Side-chain swaps in a minibinder against an Aha1-like domain

Target, the Activator of Hsp90 ATPase homologue 1/2-like C-terminal domain-containing protein from Actinomycetes: MESRRGTVFTTGDGRTAIRFERLLPHPPEDVWRAITDPARLSSWFPAVVDLDRPVGSELFFAVTEEQQRRYGMADDPDRKPNGRLLRSEPPTVLEYEWAGETLSWEIARTPTGSRLVFTNVLSDPEAAGPAAAGWEAGLEVVEAQLDGRPITWDPLNRAEELAAAYE

Starting binder, 77 residues: SNRKVKKERKVKMTFPIYGKDGSKQKVTADVTAKDVEEDGKDFFEVVLSLNGKEAEFTASSWWTLIQLAHAKAKKLL

Here is the predicted structure of the unmutated complex.
Amino acid sequence: MESRRGTVFTTGDGRTAIRFERLLPHPPEDVWRAITDPARLSSWFPAVVDLDRPVGSELFFAVTEEQQRRYGMADDPDRKPNGRLLRSEPPTVLEYEWAGETLSWEIARTPTGSRLVFTNVLSDPEAAGPAAAGWEAGLEVVEAQLDGRPITWDPLNRAEELAAAYE
Amino acid sequence: SNRKVKKERKVKMTFPIYGKDGSKQKVTADVTAKDVEEDGKDFFEVVLSLNGKEAEFTASSWWTLIQLAHAKAKKLL
């Protein structure tokens, strides 16, 4: 069964979105660090960003070292801020904008750990498959790190493999 | 309009494409991306070329650019 796949759906205002749900045997505080600490983000998140700022702050999502190496992408040094922090209520709610998209994280305490819900509202519905594959691969890394399991695979290659599941 | 092309870059992007029979092939597309500023917004205008065919799109971030390039390359096969 592919019960761990993200769901692609249409928002009430007509945009395409992707949602993942995970039951994690880890307290919300640990999950929060995994999705906000720059050292943790660097292993799975598709940008470099500082989220430890006041709500309402502009954000700058930058190209990662791996993306520069793999795809030859580099930031324009004169580029303006490309996001905004919308909500930050540790350890349960994190929401921000990135380049016209919204990323929303909800972490609920459960008897055995946490329930994580991630939603990405997309700027372009054609990106839904590749985006969902990328987030699933990223969440695999988050889960492995929380569990203390070594990352013995290349997450970007994993995302490319998963893209077929979202066709 | 107040449109400025700040820079142009050319890269090769390689994607694995999986067939229903489990087959895998690597596809390399030529990607030209212009960094554009228009009306205070930064974005990319992209031309992707593969097998003599082209696709054009815009992307608001390089992350979206990579995602769309993958999707467009599949369609041009």

The binder's helix lies against a largely nonpolar surface that includes target P46, Y71, M73, W98 and P130. Around it are the acidic target residues D76, D124, E126, E160 and E167, and the basic target K80. All structures and binding effects described here are computed rather than measured. Each step is compared with the parent, the best design up to that point. Residues belong to the binder unless marked as the target's.

Step 1 is V11K/Q67E/L68N, under which predicted binding is far worse. On the first strand, K11 hydrogen-bonds to the backbone of target Y71. In the helix, E67 stays on target P130 and A131, while N68 hydrogen-bonds to target D124 but gives up leucine's packing on target E126 and A127. Lost packing and a charge on a nonpolar patch are plausible costs, though no swap is isolated.

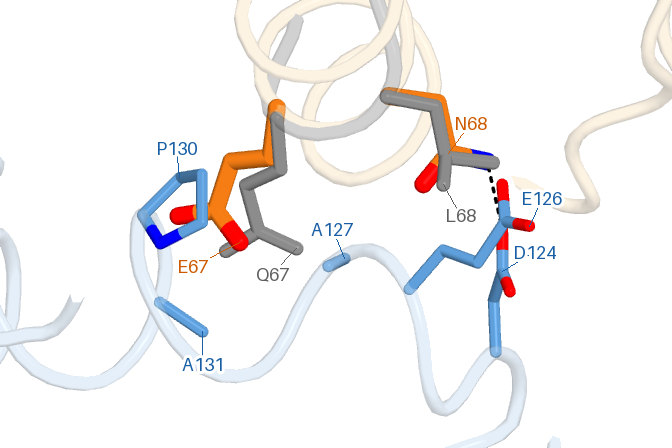
Q67E/L68N, with old side chains gray and new ones orange, beside target D124, E126, A127, P130 and A131 in blue. The close-ups each come from a single predicted structure, whose polar contacts are dashed; only those that persist from model to model count as bonds in the text.

In step 2, K74R is expected to leave the complex about as stable. Arginine keeps this helix position's salt bridge to target E167, so the two cations appear interchangeable.

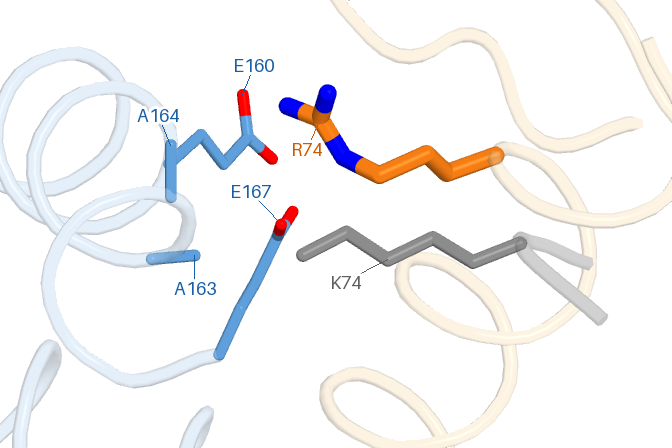
K74R near target E160, A163, A164 and E167.

Swapped into the parent in step 3, K74Q makes little difference to predicted binding. Glutamine loses the bridge and only grazes target E167, suggesting that this ion pair contributes little.

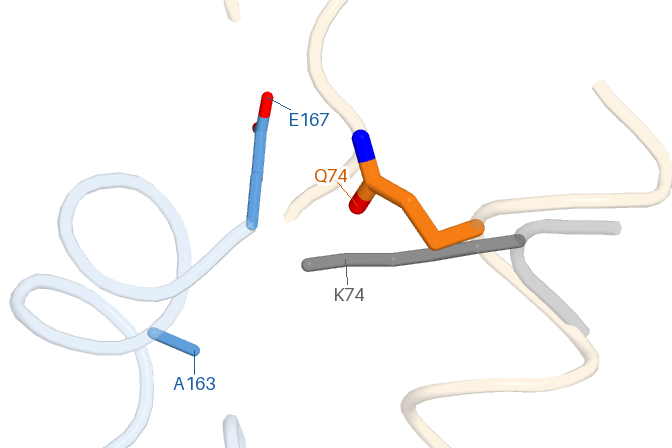
K74Q beside target A163 and E167.

Under D35N, step 4, modelled binding is essentially unaffected. The amide removes a second-strand negative charge close to target D76, so any repulsion there seems mild.

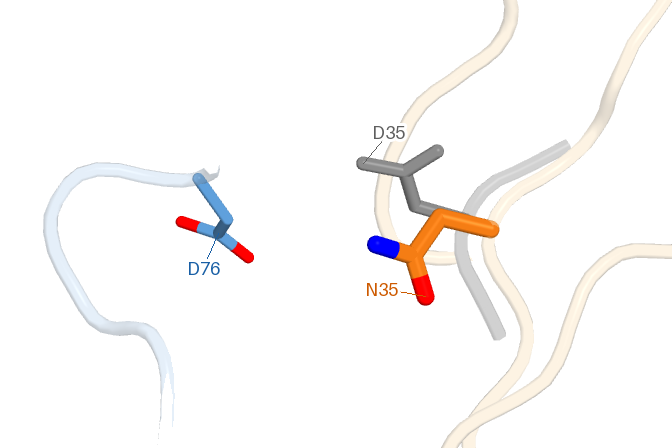
D35N beside target D76.

In step 5, D35S/L68F is expected to weaken the complex. Serine also removes the charge near target D76, and F68 covers the same residues as leucine. Elsewhere, S60 loses its hydrogen bond to the backbone of target A99, and Q67 leaves target A131. The ring may unsettle the helix, but serine could share the blame.

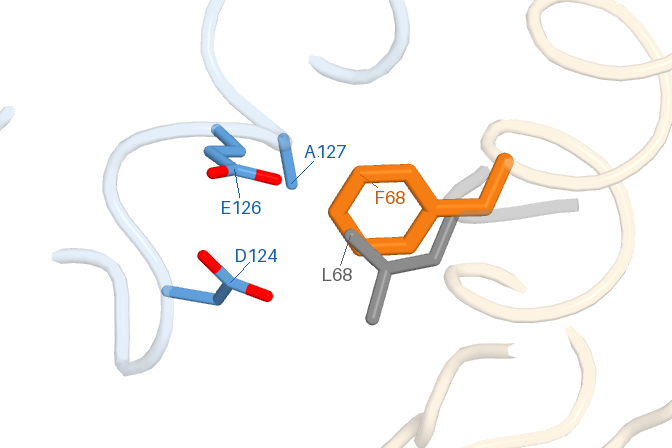
L68F with target D124, E126 and A127.

Introduced in step 6, L68Y/A71F impairs predicted binding. Y68 hydrogen-bonds to target E126 but no longer rests on target D124 and A127, while F71, a helical turn away, only skims target P130. The added bulk seems to fit this surface poorly.

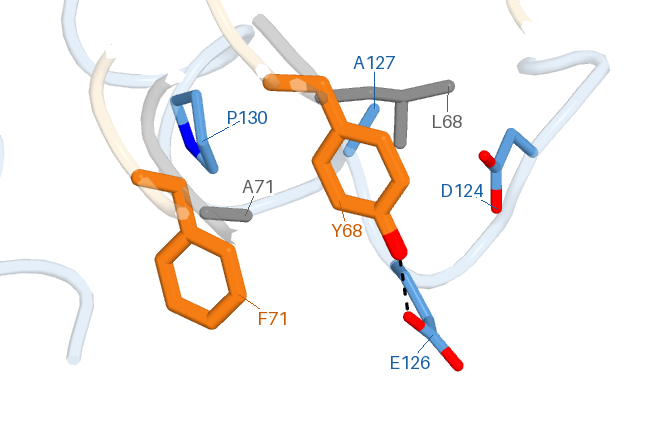
L68Y/A71F with target D124, E126, A127 and P130.

Under Q67F/L68F, step 7, computed binding is about the same. F67 keeps glutamine's contacts with target P130 and A131 and adds target G134, while F68 retains leucine's partners. Phenylalanine at 68 is thus tolerated in this pairing, perhaps because extra nonpolar contact at 67 offsets a cost.

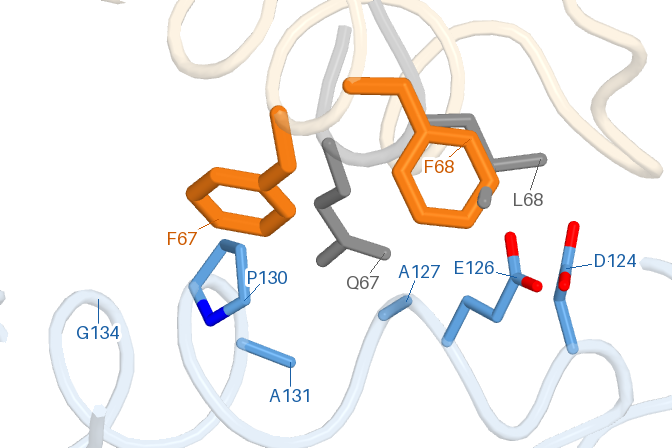
Q67F/L68F with target D124, E126, A127, P130, A131 and G134.

In step 8, D42Q/K74V is expected to leave binding much as it is. On the third strand, Q42 trades a salt bridge with target K80 for packing and a hydrogen bond to its backbone. V74 loses touch with target E167, again suggesting a dispensable bridge. The starting design remains the parent.

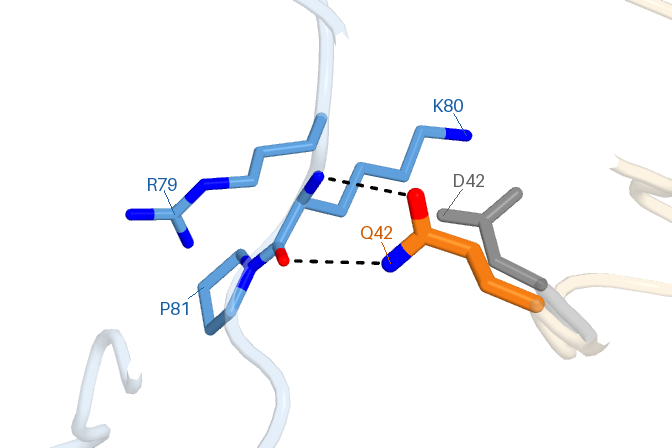
D42Q beside target R79, K80 and P81.

Swapped in at step 9, V11L/W63Q boosts predicted binding. In the helix, Q63 keeps tryptophan's packing on target P46 and W98, lets go of target G134 and gains a hydrogen bond to target Q67. L11, like valine, only brushes the target. The new polar bond is a plausible cause, although the swaps are not tested separately. Both are carried forward.

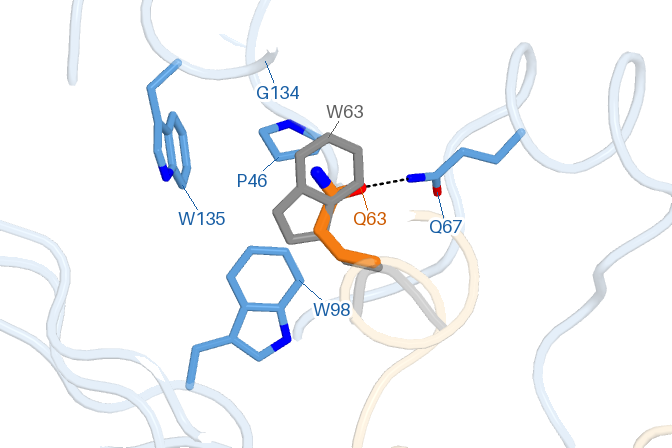
W63Q among target P46, Q67, W98, G134 and W135.

Under I66R/K75M, step 10, predicted affinity hardly moves. R66 stays on target Y71, reaches target M73 and forms a salt bridge with target E160, while M75, near the helix end, gives up one with target E126. Gain and loss may cancel.

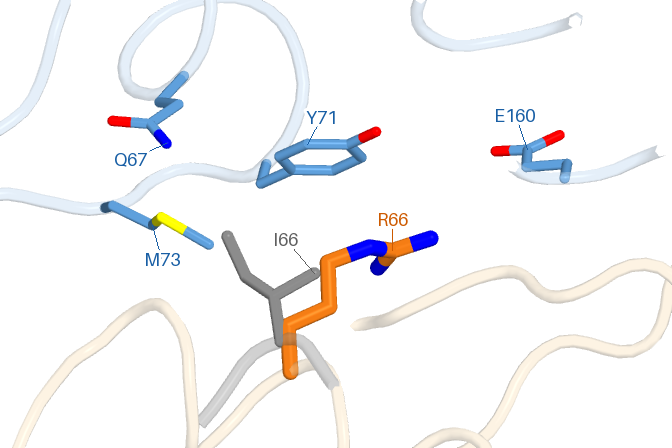
I66R with target Q67, Y71, M73 and E160.

In step 11, Y18R/I66L is expected to have little effect on the complex. On the first strand, R18 replaces tyrosine's packing on target E160 and E161 with a backbone hydrogen bond to target E160, forming no salt bridge despite its charge. L66 preserves the nonpolar contact with target Y71 and adds target M73.

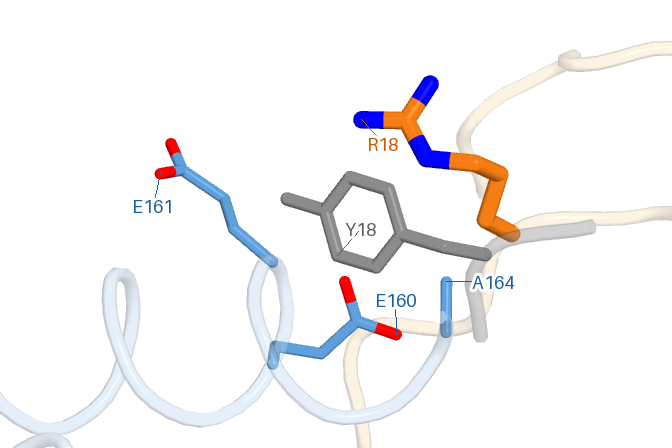
Y18R near target E160, E161 and A164.

Placed in the parent at step 12, F44L/W62D/T64N does not appreciably alter modelled binding. Third-strand position 44 has no lasting target contact with either residue. In the helix, D62 keeps target M73 but loses target V63, and N64 is as peripheral as threonine. The contacts do not explain why losing a large aromatic is tolerated.

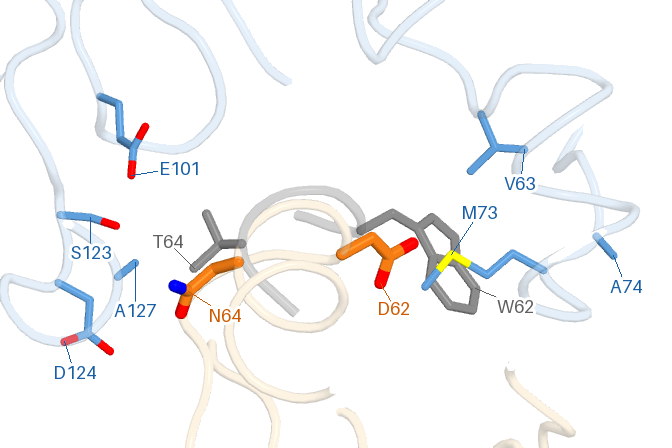
W62D/T64N with target V63, M73, E101, S123, D124 and A127.

Under R9Q/F15H/A71V, step 13, predicted binding is better. On the first strand, Q9 keeps arginine's hydrogen bond to the backbone of target A74, and H15 makes no persistent contact where phenylalanine grazes target E160. V71 sits against target P130, which alanine hardly reaches. A small branched side chain may fill that gap well, but the credit belongs to the set, and all three join the parent.

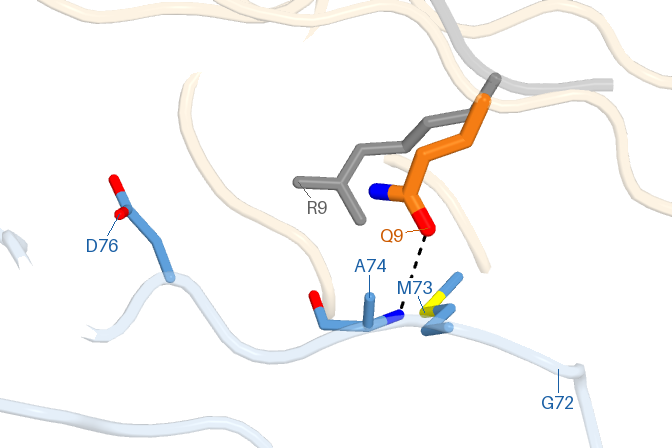
R9Q beside target G72, M73, A74 and D76.

In step 14, P16L is expected to strengthen the complex. Leucine keeps proline's contact with target E160, extends to target N157 and forms a backbone hydrogen bond to target E160. Proline lacks an amide hydrogen, so the swap probably gives the first strand a donor as well as more nonpolar surface. It is carried forward.

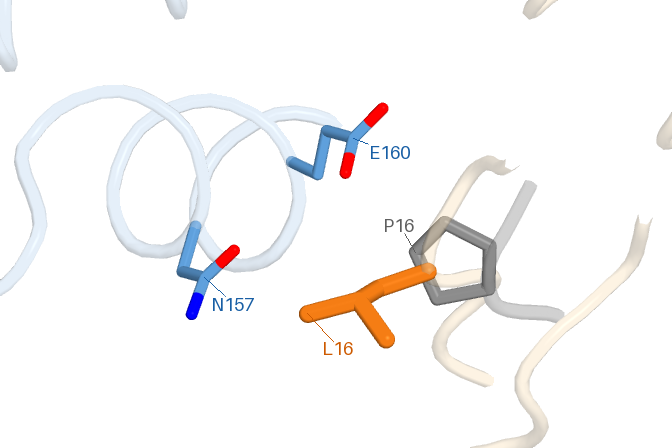
P16L beside target N157 and E160.

Swapped in at step 15, I66F leaves computed binding about level. The ring adds target M73 to isoleucine's contacts with target Q67 and Y71, but binder M13 loses target M73, so one contact may simply replace another.

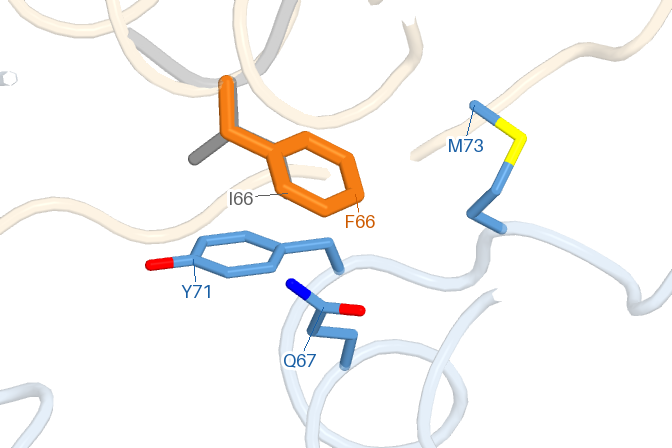
I66F with target Q67, Y71 and M73.

Under D42W/L65V/H70R, step 16, predicted binding is largely unaffected. W42 lies against target K80 in place of the salt bridge, and V65 loses a marginal contact with target M73. In the helix, R70 gives up histidine's packing on target P130 but gains a salt bridge to target E160 and a hydrogen bond to its backbone. L16 loses its own bond to that residue, which may offset the gain.

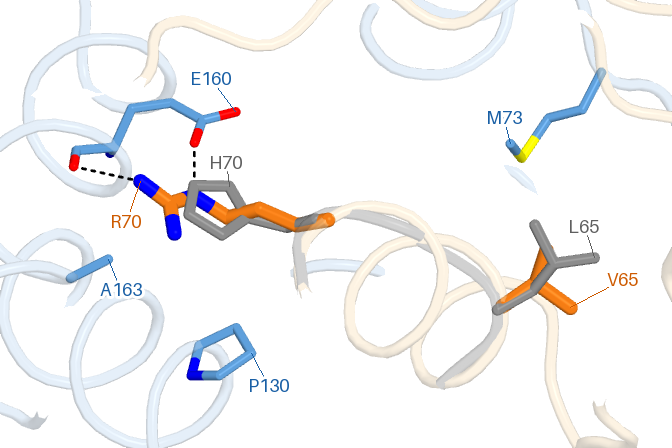
L65V/H70R with target M73, P130, E160 and A163.

In step 17, M13L/H15V/L16D is expected to leave the complex about as strong. Along the first strand, L13 loses target M73 and V15 loses target Y71, which H15 touches in this parent. D16 sheds leucine's packing and brings a like charge near target E160, yet keeps the backbone hydrogen bond. This suggests that the main chain matters more than the side chain at 16.

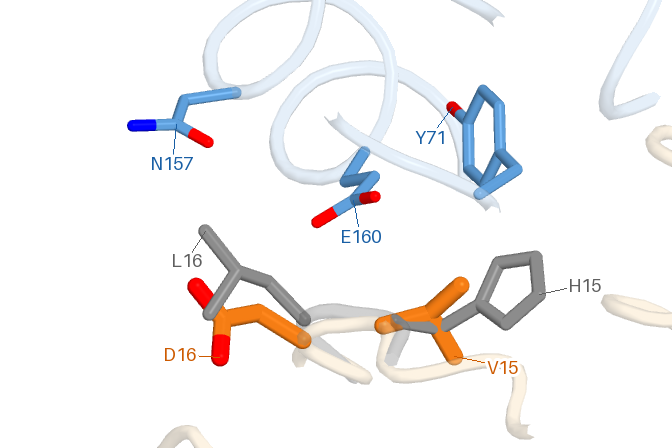
H15V/L16D near target Y71, N157 and E160.

The best design comes from step 14, carries R9Q/V11L/F15H/P16L/W63Q/A71V and is predicted to bind far better than the start, with a confidently modelled interface.

Its sequence: SNRKVKKEQKLKMTHLIYGKDGSKQKVTADVTAKDVEEDGKDFFEVVLSLNGKEAEFTASSWQTLIQLAHVKAKKLL

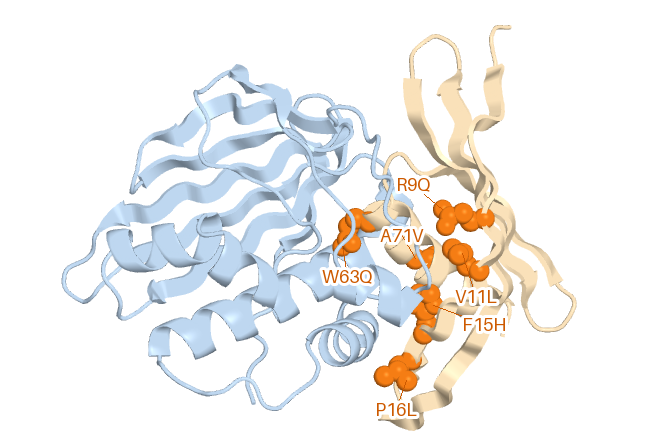
The whole final complex, with the target pale blue, the binder pale orange and side chains that differ from the start as orange spheres.

The predictions favor a binder whose helix fits closely against the target and whose first strand offers a backbone hydrogen bond to target E160. The clearest single preference is at position 16, where leucine improves on proline and aspartate also keeps the bond. On the helix, they favor glutamine at 63, packing on target P46 and W98 while bonding to target Q67, leucine at 68 across target D124, E126 and A127, and valine at 71 against target P130. These preferences, like those for Q9, L11 and H15, rest on combined swaps. Position 66 accepts varied side chains that cover target Y71, and adding or removing peripheral salt bridges generally changes little. The predictions argue against proline at 16, the V11K/Q67E/L68N combination and paired aromatics at 68 and 71, and no variant that replaces L68 improves on its parent.